Stepwise mutation of a nanobody against a bacterial synthase

The target was 3-oxoacyl-[acyl-carrier-protein] synthase-3 from Flavobacteriales.

Target sequence: MIKSTIKGVGFYVPDNVVTNDDLAKLMTTNDEWITERTGIKERRHRKNRYDSQETSAYLGFKASEKAIQNAGLTSKDIDYIIFATLSPDYYFPGCGVLLQDMLGCDTIGALDVRNQCSGFVYSMSVANAFIKSGIYKNILVVGAEVHSFGLDFSDEGRGVSVIFGDGAGAIVLSATRMKMLVIF

Starting nanobody, numbered sequentially along the chain: EVQLVESGGGLVQPGGSLRLSCAASGVTFSNYIMGWFRQAPGKGREFVATHGTIFGPDRTNYADSVKGRFTISRDNAGNSVYLQMNSLRAEDTAVYYCLFDGQTYYKDNDENVYWGQGTQVTVSS

The two are predicted to dock like this:
């Protein structure tokens, strides 16, 4: 019986740290107010709109490199990509094919998923089914968001802007065979 | 009304250095981004470097192709930006454009974004 296992994980965030004190430069707020209500002291934002390195596809690429490395694989071992995001670089062609190109994968399928906050979990479900069917051995599942550019830093928007940041996570979901019936 | 004047371009040998300058006039903003893009013949406009964020002027960002070779800086008044270009290569040949972005928070439009007319940099033997 073919089962699935998480073989590697990775994450990546922009190196631009935005503290609660930084937010207080733009909005009527402070570190104590934000920390008390959210538990958050800092978040990561894309530096600016001119730097192409910090798009959803790029953040996903950096997270994916780490996940593949941690799985003990290379990009040539990946035979399918599922990319979940609400903030794609482009609606067409989407982030999955951009990621495939950046990683240097062989000719493989890439699927973009848009399902609100559940996109990564839905993507894991699809990857698991694909692996159990026997058609794929190593599927890269990626979630990435760049939300900072849609945030409202006025006082009216502060309840949202203090919470959201930018980043990506990735897993490599791999086929495994087990002699037992106890599996996913 | 806002004008950007680039200077410092020219012809230089590989391995040489140039210092580009860009002066902004007509507007003063407290929180703004200044930077540089370049366009080689037959290619699209390419990001080079920026100085500043909406949170203040203390952060810089560079394209991977220029990291370690180029340094962006800004004068104390914040109305001029400089690009020190060291270890120049033939592939750095381009028209260099100054960017000024006077945004007060992240935006998805070009309000208060200004570009210079460009200065030619040629790296050749």

None of these nanobodies was made or assayed; all structures and binding effects are computed predictions.

The first step changed two residues in the binder's CDR3 loop, aspartate 108 to tyrosine and asparagine 109 to serine. Asp108 had only grazed target Arg49, while Asn109 hydrogen-bonded to it through the binder's backbone. The pair was predicted to be beneficial, and this design became the incumbent, the basis for further mutations. Ser109 kept the bond, and Tyr108 lay against target Arg49, Phe149 and Phe153, with some rearrangement of nearby contacts. An aromatic ring probably suited the two phenylalanines better than a carboxylate, although neither mutation was tried alone.

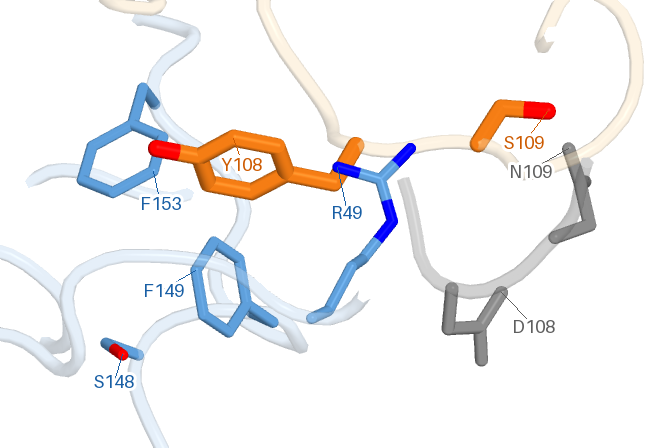
Aspartate 108 to tyrosine and asparagine 109 to serine, with the old binder overlaid on the new pose, old side chains gray, new ones orange, and target Arg49, Ser148, Phe149 and Phe153 blue. In every panel, a dashed line is a polar contact in that particular model; the text counts only contacts that most of the models share.

Next, binder tyrosine 106 was changed to leucine. The tyrosine rested against target Leu26, Phe153 and Ser154 and shared a backbone hydrogen bond with Phe153. Computed binding went down, and the incumbent stayed. Leucine preserved all of these contacts except Leu26, suggesting that it was too short to span the site.

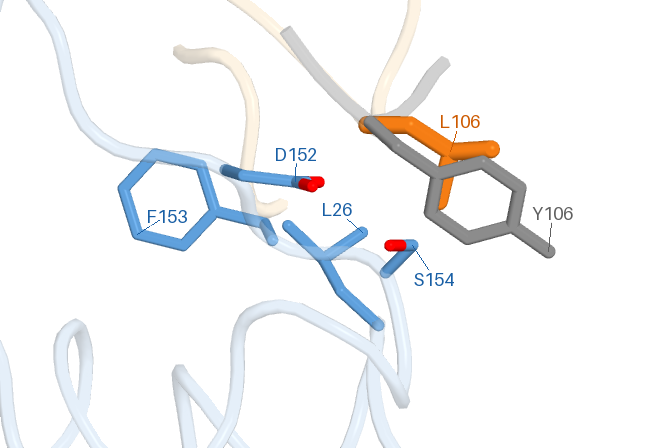
Tyrosine 106 to leucine, beside target Leu26, Phe153 and Ser154.

In CDR2, arginine 59 was mutated to tyrosine. Arg59 formed a salt bridge with target Asp22 and hydrogen bonds to Asn16 and the backbone of Val17. The variant scored far below the incumbent and could not be placed reliably on the target. A neutral ring with one hydroxyl presumably could not replace a charged group donating several hydrogen bonds.

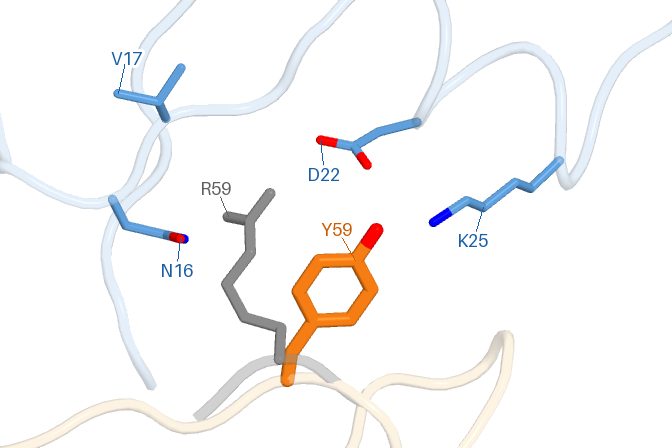
Arginine 59 to tyrosine, overlaid on the earlier pose near target Asn16, Val17 and Asp22.

Binder serine 109, whose backbone bonded to target Arg49, was then changed to threonine. The mutation was predicted to be roughly neutral, and serine was retained. Threonine made the same bond, as asparagine had, consistent with a contact that depended little on the side chain.

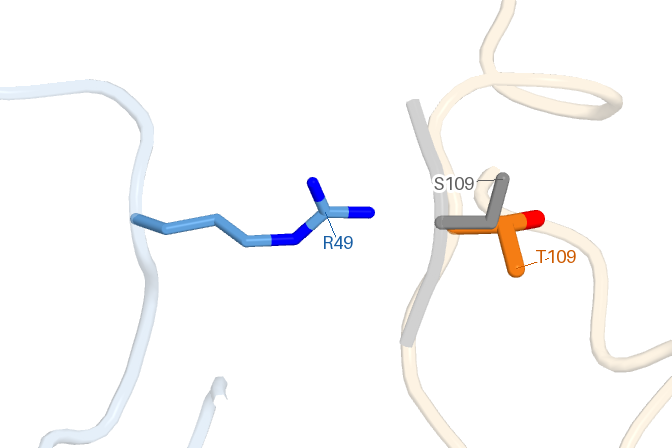
Serine 109 to threonine, beside target Arg49.

Changing binder tyrosine 108 to phenylalanine removed the hydroxyl from the ring that met target Arg49, Phe149 and Phe153. The predicted effect was strongly negative, and no dependable pose emerged. The hydroxyl apparently mattered, but it had no identified hydrogen bond to the target that would explain why.

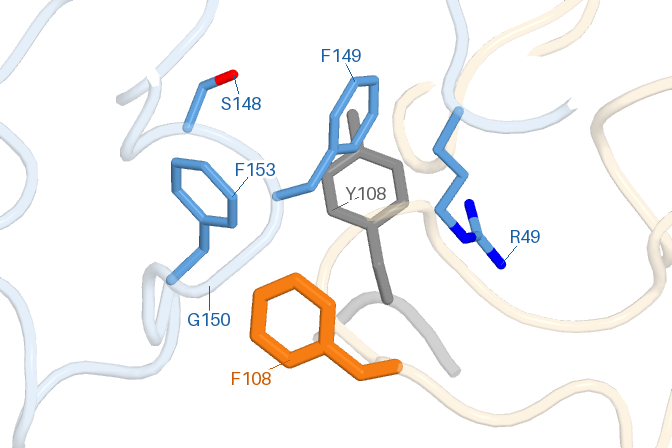
Tyrosine 108 to phenylalanine, overlaid on the earlier pose near target Arg49, Phe149 and Phe153.

The sixth step took CDR3 aspartate 110, a salt-bridge partner of target Arg49, to tryptophan. This was predicted to diminish binding greatly, and the structure of the complex was left uncertain. Loss of the charge pair, the bulk of the indole, or both could have been responsible.

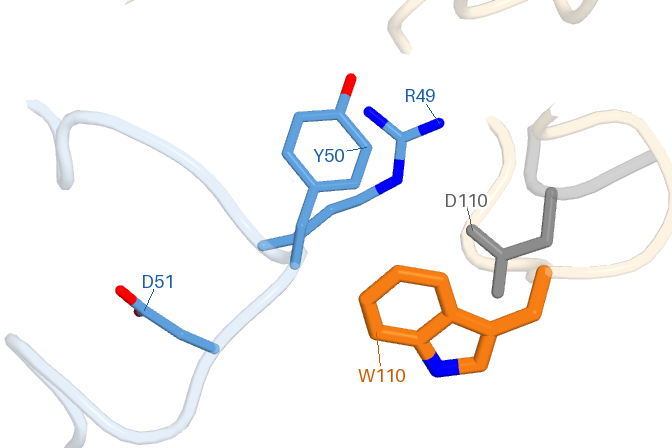
Aspartate 110 to tryptophan, overlaid on the earlier pose near target Arg49, Tyr50 and Asp51.

Leucine 99 in CDR3, which lay against target Tyr50, was changed to glycine. Computed binding fell sharply, with no trustworthy pose to inspect. Removing the side chain probably deprived Tyr50 of a hydrophobic support and may also have loosened the base of the loop.

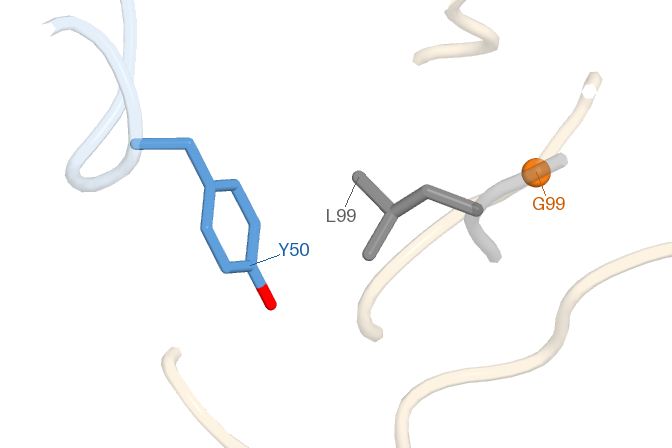
Leucine 99 to glycine, beside target Tyr50.

The same leucine 99 was next mutated to valine, offering target Tyr50 a different aliphatic partner. This was predicted to be strongly deleterious, and again the binding geometry was unresolved. Valine is shorter and branches closer to the backbone, so hydrophobicity without leucine's reach or shape seemed insufficient.

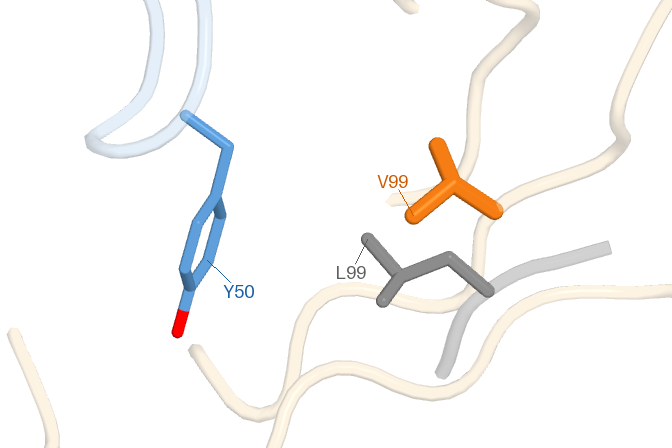
Leucine 99 to valine, beside target Tyr50.

Binder tyrosine 106, the neighbor of target Leu26, Phe153 and Ser154, was changed to glycine. The design scored below the incumbent. Gly106 only brushed Leu26 and Phe153 and lost the backbone hydrogen bond, while binder Lys107 left target Asp152. A new backbone bond between binder Arg45 and target Ser52 evidently did not compensate. The ring probably both supplied packing and held the loop in place.

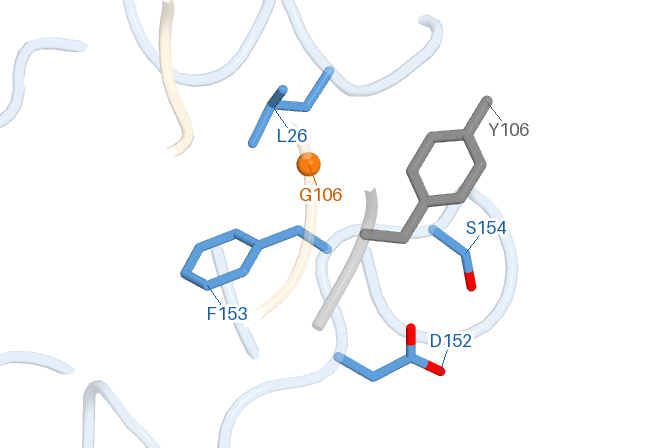
Tyrosine 106 to glycine, beside target Leu26, Asp152, Phe153 and Ser154.

The tenth step changed binder leucine 99, in contact with target Tyr50, to phenylalanine. The predicted effect was negative, though less so than with glycine or valine. Phe99 still reached Tyr50, but framework Phe37 lost target Asn48 and Asp51, and framework Phe47 exchanged its backbone hydrogen bond to Asp51 for packing. The larger ring may have displaced its neighbors, and leucine remained the best fit tried.

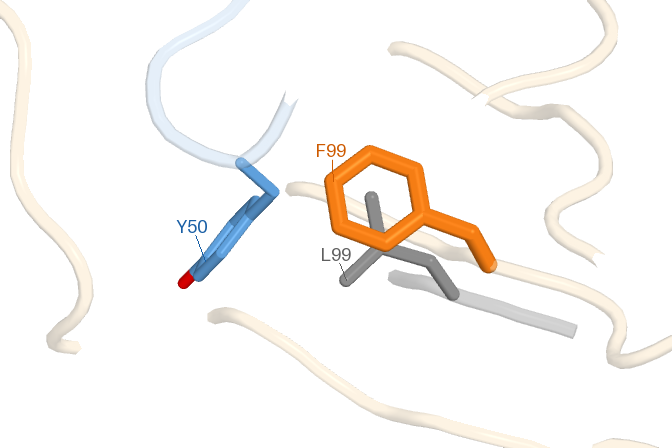
Leucine 99 to phenylalanine, beside target Tyr50.

Two CDR3 mutations followed together, aspartate 101 to glutamine and aspartate 110 to leucine. Both aspartates formed salt bridges with target Arg49, and Asp101 also touched and hydrogen-bonded to target Tyr50. Computed binding dropped steeply, and the variant had no reliable placement. Removing both countercharges to Arg49 was a likely cause, but the two effects could not be separated.

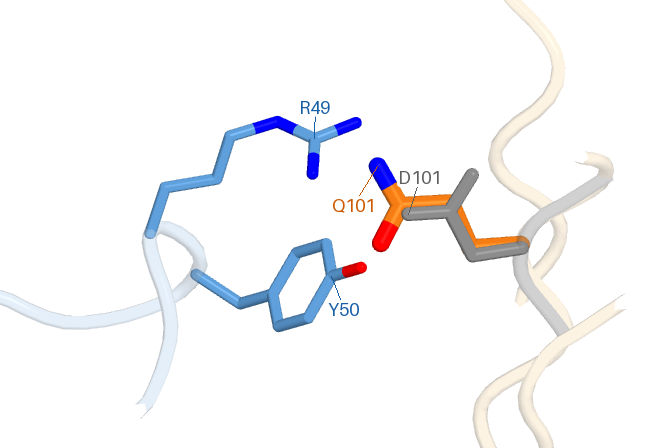
Aspartate 101 to glutamine, overlaid on the earlier pose near target Arg49 and Tyr50.

Lysine 107 in CDR3, which leaned on target Asp152, was mutated to glycine. This was predicted to diminish binding. Gly107 made only glancing contact with target Arg49 and Phe149, and the nanobody shifted, rearranging its framework contacts along target Lys47 to Asp51. Glycine's flexibility may have unsettled the loop between the two tyrosines, so the effect could have extended beyond one lost contact.

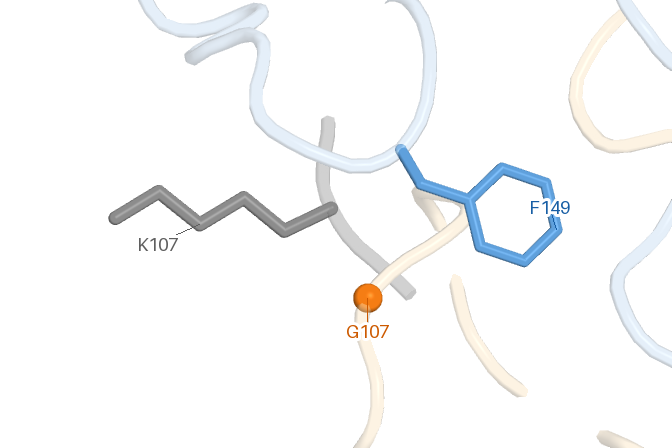
Lysine 107 to glycine near target Phe149, with the old binder overlaid on the new pose.

With the design from the first step still the incumbent, tyrosine 106 was changed to histidine, placing a different ring by target Leu26, Phe153 and Ser154. The mutation was predicted to boost binding and was carried forward. His106 kept that packing and the backbone bond with Phe153, and added side-chain hydrogen bonds to the backbones of Leu26 and Phe153. Unlike leucine or glycine, the imidazole appeared to span the site while presenting nitrogens to the target's main chain.

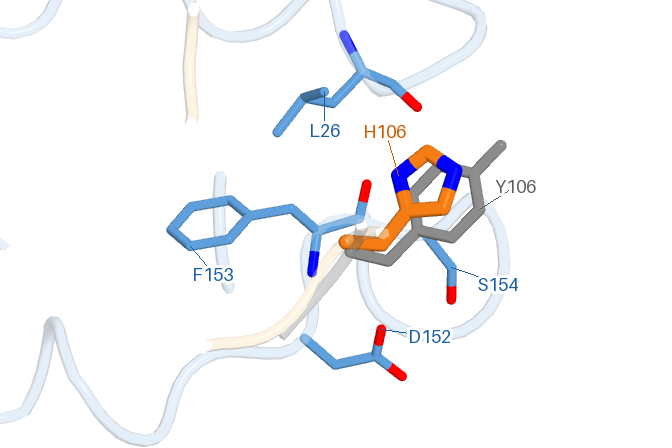
Tyrosine 106 to histidine, beside target Leu26, Phe153 and Ser154.

On this new incumbent, lysine 107, still touching target Asp152, was again changed to glycine. The predicted effect was strongly negative. Gly107 scarcely reached target Leu151 and Phe153. In the framework, Arg45 and Phe47 lost hydrogen bonds to target Tyr50 and Asp51, respectively, and Lys67 approached the like-charged target Lys47. These distant changes again suggested that Lys107 helped orient the whole binder.

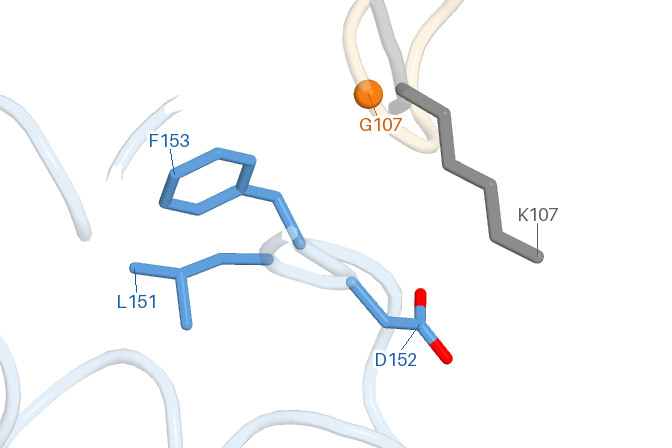
Lysine 107 to glycine, beside target Leu151, Asp152 and Phe153.

Threonine 53 in CDR2, which had no persistent contact with the target, was mutated to serine. Computed binding went up, and the variant became the incumbent. Ser53 made no lasting contact either, and binder Lys107 lost its contact with target Asp152. The contacts did not explain the gain, although removing a methyl group might have let CDR2 settle differently.

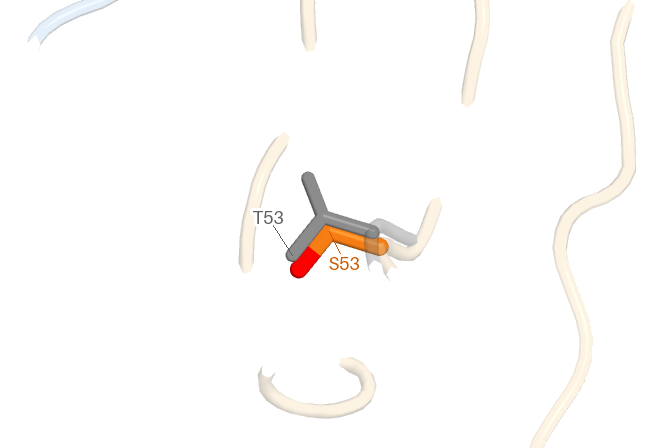
Threonine 53 to serine, with no target residue near enough to draw.

Another step combined binder aspartate 101 to tyrosine with tyrosine 108 to arginine. Asp101 bonded to target Arg49 and Tyr50, while Tyr108 lay against Arg49, Phe149 and Phe153. The pair scored far below the incumbent and gave no credible pose. Removing a negative charge and adding a positive one near Arg49 plausibly caused repulsion, though neither mutation could be blamed individually.

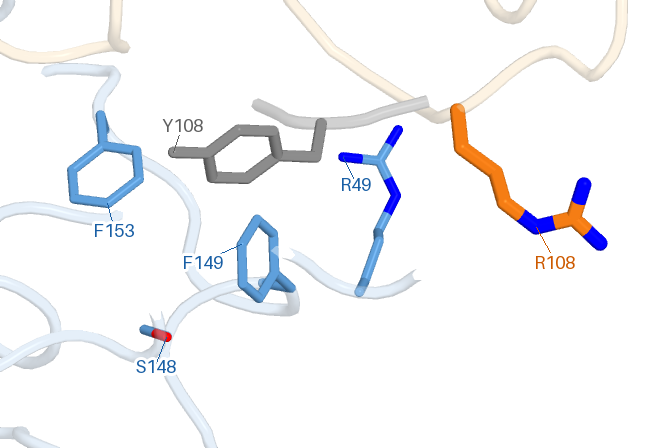
Tyrosine 108 to arginine, overlaid on the earlier pose near target Arg49, Phe149 and Phe153.

Binder tyrosine 108, still against target Arg49, Phe149 and Phe153, was changed to phenylalanine in the presence of Ser53 and His106. The mutation was predicted to be strongly deleterious. Phe108 kept Arg49 and Phe149 but lost Phe153, while binder Asp101 gained packing with target Tyr50. The hydroxyl may therefore have extended or positioned the side chain toward Phe153.

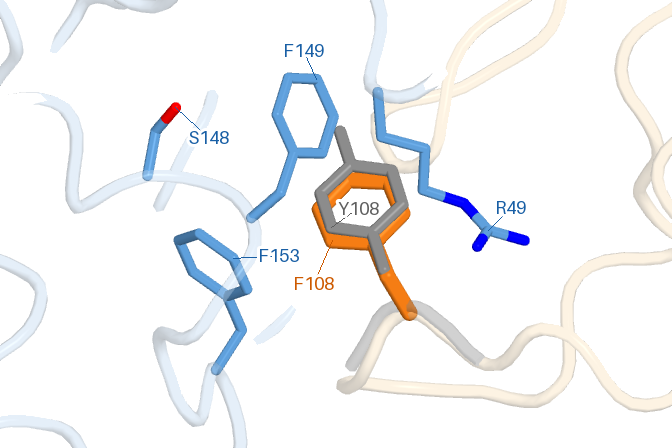
Tyrosine 108 to phenylalanine, beside target Arg49, Phe149 and Phe153.

The best design overall carried threonine 53 to serine, tyrosine 106 to histidine, aspartate 108 to tyrosine and asparagine 109 to serine. Its interface was modelled with confidence, and its predicted binding was far above that of the starting nanobody.

Final sequence: EVQLVESGGGLVQPGGSLRLSCAASGVTFSNYIMGWFRQAPGKGREFVATHGSIFGPDRTNYADSVKGRFTISRDNAGNSVYLQMNSLRAEDTAVYYCLFDGQTYHKYSDENVYWGQGTQVTVSS

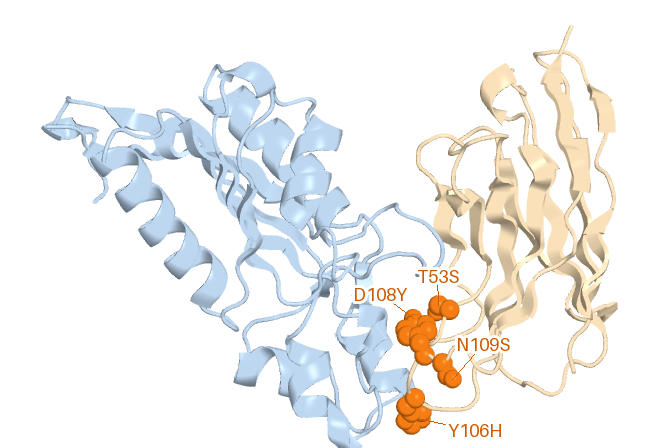
The final complex, with the target pale blue, the binder pale orange and the side chains that differ from the start as orange spheres.

Taken together, the predictions favored a binder that surrounded target Arg49 and Tyr50, with aspartates at binder positions 101 and 110 for the arginine and leucine at 99 for the tyrosine. They favored tyrosine at 108 against target Arg49, Phe149 and Phe153, and histidine at 106 to combine packing with a hydrogen bond to the backbone of target Leu26. In CDR2, Arg59 matched target Asp22, and serine was preferred at 53 for unclear reasons. Binder Ile54 and Phe55 covered the hydrophobic surface around target Leu26, and framework Phe37, Arg45, Phe47 and Trp115 lined target Lys47 to Asp51, although none of these was varied. Position 109, which bonded through its backbone, accepted serine or threonine. The predictions disfavored replacing the salt-bridging residues with neutral ones, shrinking or enlarging Leu99, removing the Tyr108 hydroxyl or the ring at 106, and placing glycine at 107.